# Fitting a minibinder to an FdxN element excision controlling factor

The target is the FdxN element excision controlling factor protein from the cyanobacterium Crocosphaera. Its binding site spans a helix rich in acidic residues, a short loop, and a second helical stretch that mixes hydrophobic and charged side chains.

Target sequence: MIEFRPTFLTKNGKKEFAVLSYEEFLKIKQLLEYLEDLEDLKEAKEEEKDSPSYSLDEVKKMLNMDKITHYQSLIKKILLEYEKLSSQVTDPDIDETLIFDDLRSQYLWFNIGWKNGERVKAISVYVRIKNDKIWIEEDWTEEGIANELLRGDVPKEDIVLAFYDPETRKHTDFAIA

The starting minibinder has three helices and 63 residues: QTLRERFGEQAPRILRLLRSQGYDVASDPRRAALRFMARPTGFSDPEIAAAFRAFREALRRAQ

A model of the two together, with the target as the first chain:
């Protein structure tokens, strides 16, 4: 139950103003917003009366699948931008290959070729999605894949610096697992 | 997890989901969210209103 004790300002024996504490004002404001939301909800239900309903579990799945799809798209965008920049610095002996497996959420930037008689086969970047988080397994970029993900609004708790052992990860602001 | 926790904590993700479901988020993100929240079964009007309040507060903080 909401209770408040206003102080009244009177003029000529008539109450004209009521003074509330800031905390009491906030409670009244919240109640008014709640009542407005209920009225708006009634209108929204009428607008959606012929629409399919969802269970809570279905909403949870929709939100999780949207998150994973978004992360997949962001990872590929970052790697494609690096490929575009790298193609401007030519090394004709080394092929840079992007491998995207959306089914298993595996994303690889792989270098392969022959240079000065020696075999080149190296992973520049390896990123995967595991347990609904982005795991950076290899990252030889200067800017850092984690920083690119942060610019893309991925929260730190959804990024694992997997090129560090688990004990080292405890000293970062990122997720341990 | 309650409906309130889902919408309040994940407002940016909810906006992306709403766009993917065909809602006009650009014109009125508040209304789009409320119309989507009206569809889940098994929730009372007060529960939905509380979840929507959490979403509105998260939206203000993002501005």
């Amino acid at each position: 139950m909401i209770e408040f004790r206003p102080t009244f300002l009177t003029k000529n024996g008539k109450k004209e103003f009521a003074v509330l504490s800031y905390e009491e004002f906030l409670k009244i404001k919240q109640l008014l917003e709640y009542l407005e939301d209920l009225e708006d909800l009634k209108e929204a239900k009428e607008e959606e009366k012929d629409s399919p309903s969802y269970s809570l579990d279905e909403v949870k799945k929709m939100l999780n699948m949207d998150k994973i799809t978004h992360y997949q798209s962001l990872i590929k965008k970052i790697l494609l931008e690096y490929e575009k920049l790298s193609s401007q610095v030519t090394d004709p002996d080394i092929d840079e290959t992007l491998i995207f497996d959306d089914l298993r959420s595996q994303y690889l930037w792989f270098n392969i070729g022959w240079k000065n008689g020696e075999r080149v086969k190296a992973i520049s970047v390896y990123v995967r999605i595991k347990n609904d988080k982005i795991w950076i397994e290899e990252d030889w970029t200067e800017e850092g894949i984690a920083n690119e993900l942060l610019r893309g609004d991925v929260p730190k708790e959804d990024i694992v610096l997997a090129f560090y052992d688990p004990e080292t990860r405890k000293h970062t602001d990122f997720a341990i697992a | 997890q309650t409906l309130r926790e889902r919408f309040g904590e994940q407002a940016p993700r909810i906006l992306r989901l709403l766009r993917s479901q065909g809602y006009d988020v650009a014109s009125d993100p508040r209304r789009a969210a409320l119309r989507f929240m009206a569809r889940p079964t098994g929730f009372s009007d007060p529960e939905i209103a509380a979840a929507f309040r959490a979403f509105r507060e998260a939206l203000r903080r993002a501005q």

All structures and binding outcomes described here come from computation, not experiment. Each design mutates the parent, meaning the best binder so far, and is compared with it.

## The target's loop and acidic helix

T41R, in the loop after binder helix 2, leaves predicted affinity about level. Both residues form a backbone hydrogen bond with target Y54. Arginine adds contacts with target S53 and a salt bridge to E58, to no evident benefit, so threonine stays.

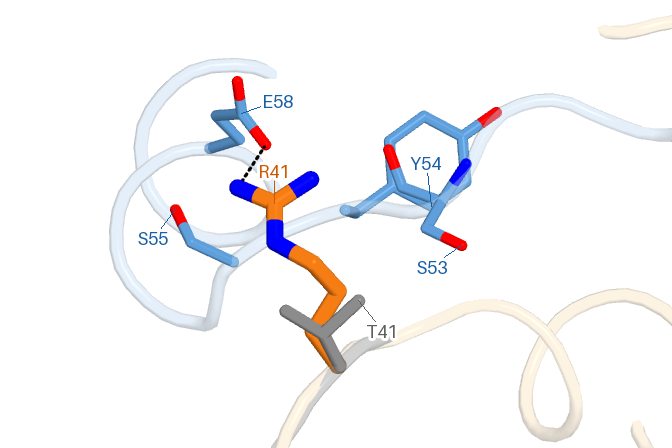
T41R beside target S53, Y54, S55 and E58, with the old side chain gray, the new one orange and target residues blue. In every panel, a dashed line is a polar contact in that particular model; the text follows the consensus of the predictions, so the two can differ.

With R35M, in binder helix 2, computed binding goes down. The arginine rests against target A44 and forms salt bridges with E47 and E48. Methionine cannot pair with those acids, a possible cause, though the design yields no reliable bound structure to inspect.

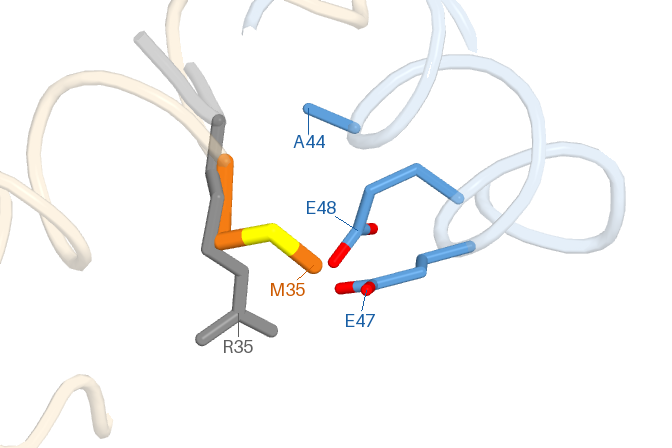
R35M near target A44, E47 and E48.

The predicted effect of R39Y/D45N is negative. In the parent, binder R39 lies against target E48, S51 and Y54 and hydrogen bonds to the P52 backbone, while binder D45, in helix 3, touches target L41 and pairs with K45. The new complex is too uncertain to assign blame to either mutation.

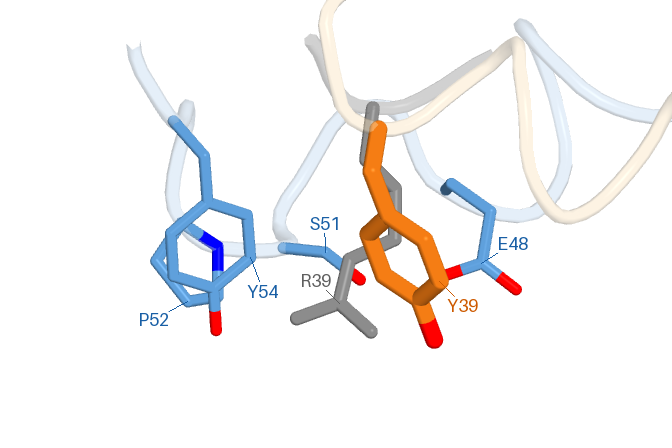
R39Y among target E48, S51, P52 and Y54.

Predicted affinity falls with A38F. This helix 2 alanine sits against target A44 and K45, where there may be too little room for a ring. That remains an inference, since the design's placement is unreliable.

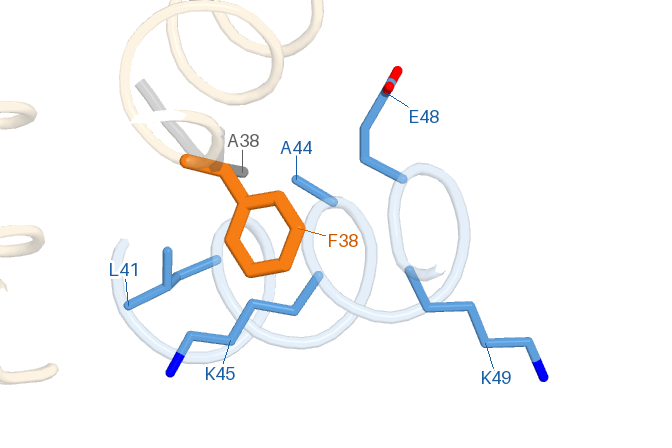
A38F with target L41, A44, K45, E48 and K49.

## The target's hydrophobic patch and neighboring loop

R6L, in binder helix 1, makes predicted affinity rise sharply, and this design becomes the parent. Arginine puts a positive charge beside target K60, itself positive. Leucine instead nestles against target L56, V59 and K60, so the gain probably reflects both relief of repulsion and better hydrophobic packing. Elsewhere, binder I14 meets target L63 and binder Y23 hydrogen bonds to target E48, while helix 2 loses some packing.

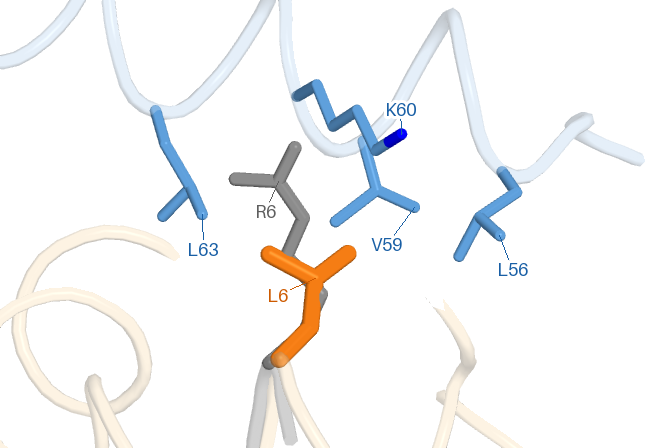
R6L alongside target L56, V59, K60 and L63.

R39Y alone sends computed binding steeply down. The parent's arginine fits against target S51 and Y54, and a rigid aromatic ring may not suit that space. No dependable complex emerges to confirm this.

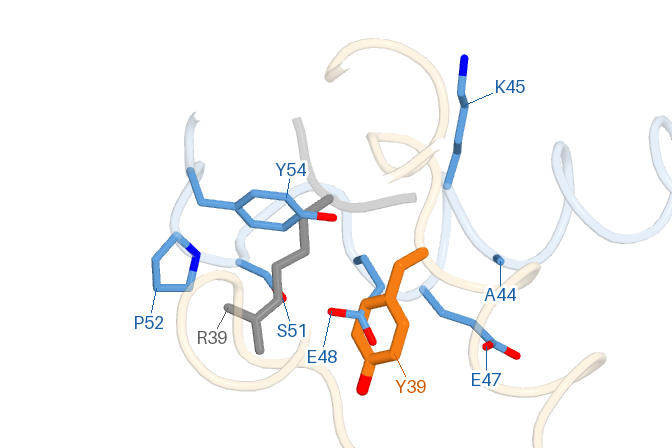
R39Y overlaid on the parent's pose, near target E48, S51, P52 and Y54.

For I14M, the predicted effect is neutral. Isoleucine in binder helix 1 touches target L63, and methionine reaches V59 as well. Either hydrophobic side chain seems adequate, and the parent keeps isoleucine.

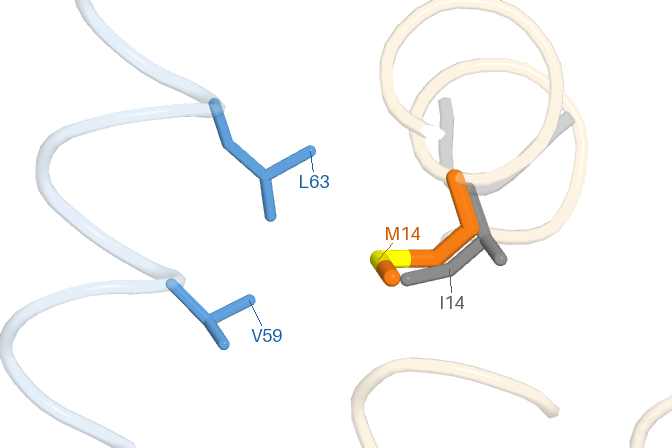
I14M next to target V59 and L63.

Y23R/F36Y lowers predicted affinity. Binder loop position 23 loses its hydrogen bond to target E48 and now only grazes it. Binder position 36, in helix 2, keeps target V59 but loses Y54. Either loss could matter, and new salt bridges from binder R30 to target D37 and D40 evidently do not compensate.

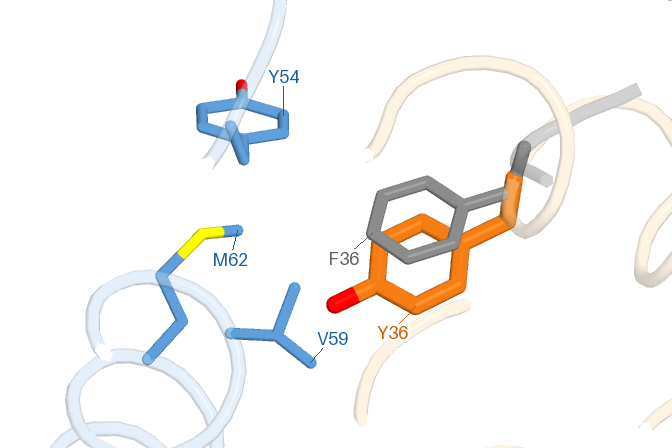
F36Y with target Y54, V59 and M62.

## Along the acidic helix and into the loop

Computed binding goes down with D45K. Aspartate lies against target L41 and forms a salt bridge with K45, whereas lysine only brushes target L38 and L41. Placing a positive charge near the target's lysine is a likely cost.

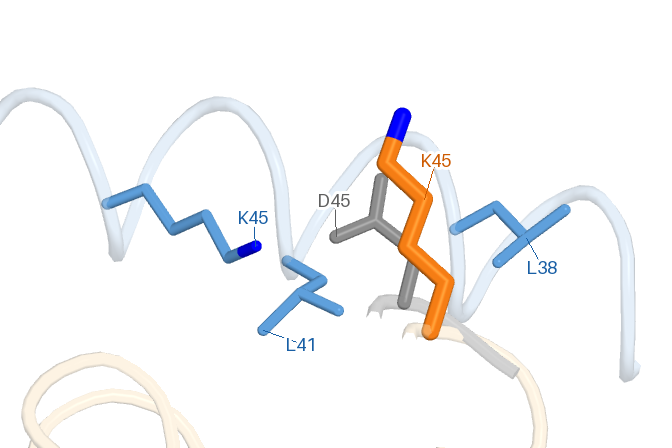
D45K near target L38, L41 and K45.

R35D has a strongly negative predicted effect. It replaces the partner of target E47 and E48 with another acid. The bound structure is uncertain, but repulsion would explain why this setback is larger than that of neutral methionine.

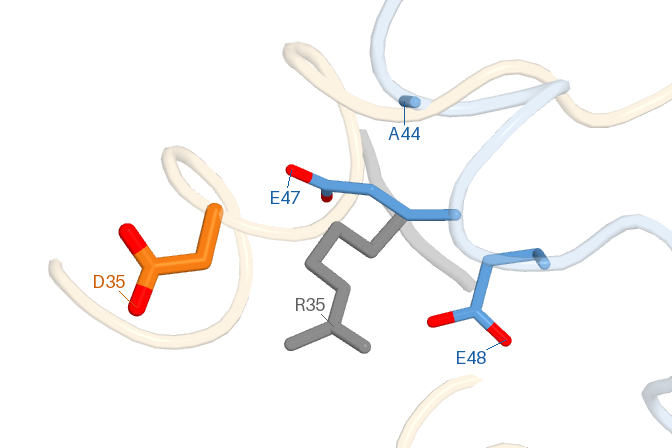
R35D superimposed on the parent's pose, with target A44, E47 and E48.

With D45E/P46F, predicted affinity holds steady, and neither mutation is kept. Glutamate preserves the contact with target L41 and the salt bridge to K45. Binder position 46 hardly reaches target Y34 as either proline or phenylalanine, so the interface changes little.

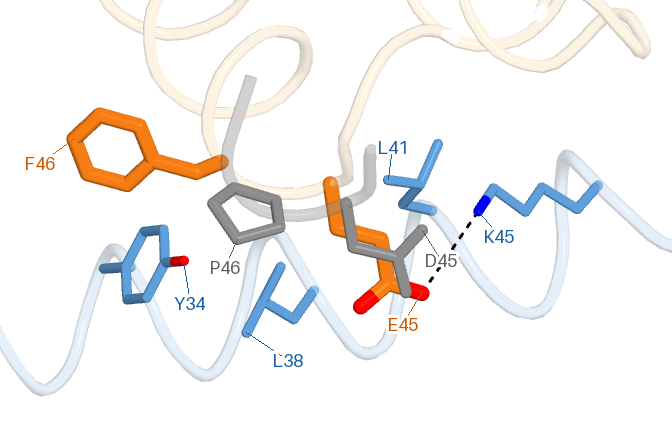
D45E/P46F beside target Y34, L38, L41 and K45.

R35Q/P40I raises predicted affinity, and both mutations pass into the new parent. Glutamine gives up the salt bridges to target E47 and E48. In the binder's loop, a proline that scarcely meets the target becomes an isoleucine resting on target V59. Binder S20 also gains a hydrogen bond to target D66, and binder Q21 and F36 meet target M62, while binder Y23 and R31 lose their links to target E48 and D40, respectively.

Given the other results at position 35, the new packing may be outweighing the lost salt bridges. Neither mutation is tested alone, however, so the credit belongs to the pair.

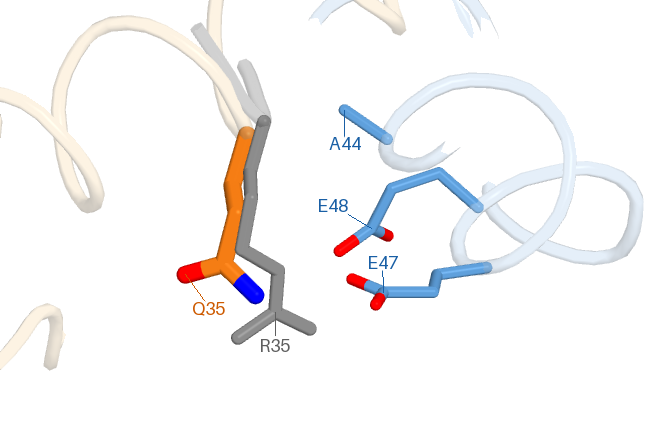
R35Q with target A44, E47 and E48.

D45W leaves computed binding essentially unchanged and is not carried forward. Tryptophan trades the salt bridge for packing across target L41, K42 and K45, while binder R30 pairs with target D37 and D40. These gains may offset the loss, suggesting that an acid is optional here.

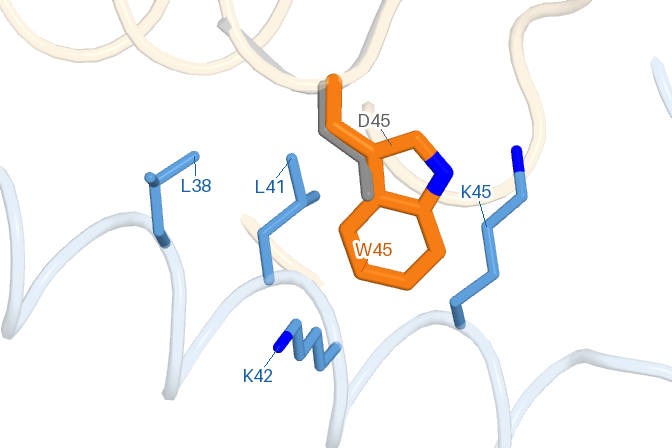
D45W among target L38, L41, K42 and K45.

The predicted effect of R39L is negligible, so arginine stays. Leucine loses target S51 and the hydrogen bond to P52, but still touches E48 and Y54 and keeps the backbone pairing with Y54. Set beside the tyrosine result, this suggests that shape matters more than charge at binder position 39.

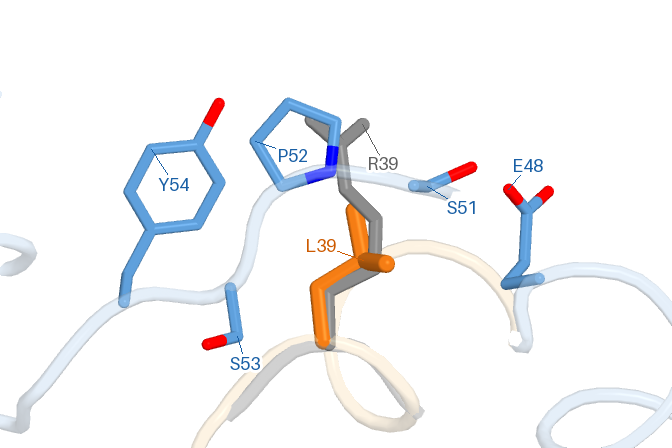
R39L near target E48, S51, P52, S53 and Y54.

## Binder helix 1 and the surface around target L63

Computed binding goes up with R13D, which joins the parent. Arginine leans on target L63, while aspartate makes only glancing contact with L63 and D66. The contacts do not explain the improvement.

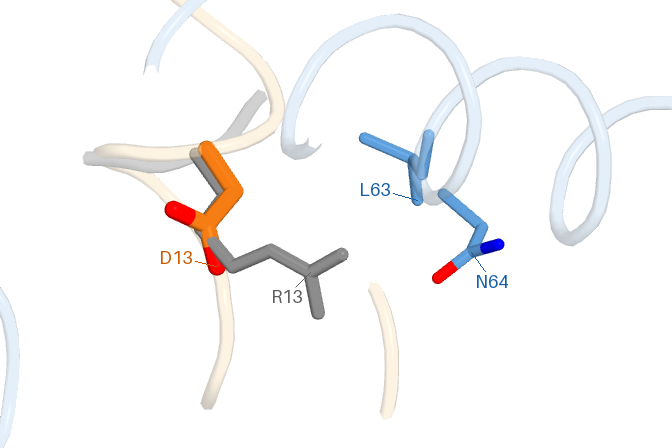
R13D beside target L63 and N64.

With L17R, predicted affinity falls. Leucine sits against target M62, L63 and D66. Arginine keeps the first two and forms a salt bridge with D66, but binder R16 and S20 lose their bonds to that same acid, and binder Q21 leaves target M62. The new salt bridge appears to displace more than it adds.

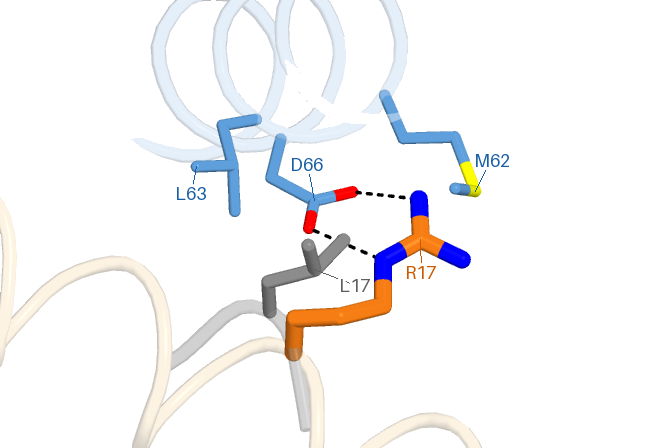
L17R with target M62, L63 and D66.

## The whole interface

The best design carries R6L/R13D/R35Q/P40I, and its predicted binding is far better than that of the start.

Its sequence: QTLRELFGEQAPDILRLLRSQGYDVASDPRRAALQFMARITGFSDPEIAAAFRAFREALRRAQ

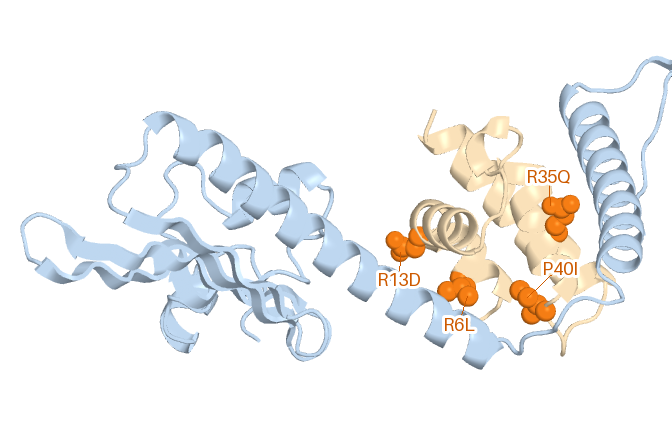
The final complex, with the target pale blue, the binder pale orange and side chains that differ from the start as orange spheres.

The predictions favor a binder that covers the target's L56, V59, M62 and L63 with hydrophobic side chains, here binder L6, I14, L17, F36, I40 and F43. Methionine serves about as well at position 14. At the edge of that patch, binder R16 and S20 supply polar partners for target D66, and aspartate is preferred to arginine at binder position 13.

In the middle, binder positions 39 and 41 pair with the backbone of target Y54, with arginine or leucine accepted at 39 and threonine or arginine at 41. Along the acidic helix, binder L34 and I48 cover target L41, and binder R31 and R56 pair with target E47 and D37. Binder position 38 favors small alanine over phenylalanine, and position 45 accepts an acid or tryptophan. At binder position 35, arginine outranks methionine and aspartate, while glutamine is supported only alongside I40.

The predictions disfavor positive charge at binder positions 6 and 45, near target lysines, and negative charge at 35, near target glutamates. They also argue against tyrosine at 39, the Y23R/F36Y pair, and an arginine at 17 whose salt bridge comes at the expense of its neighbors' contacts.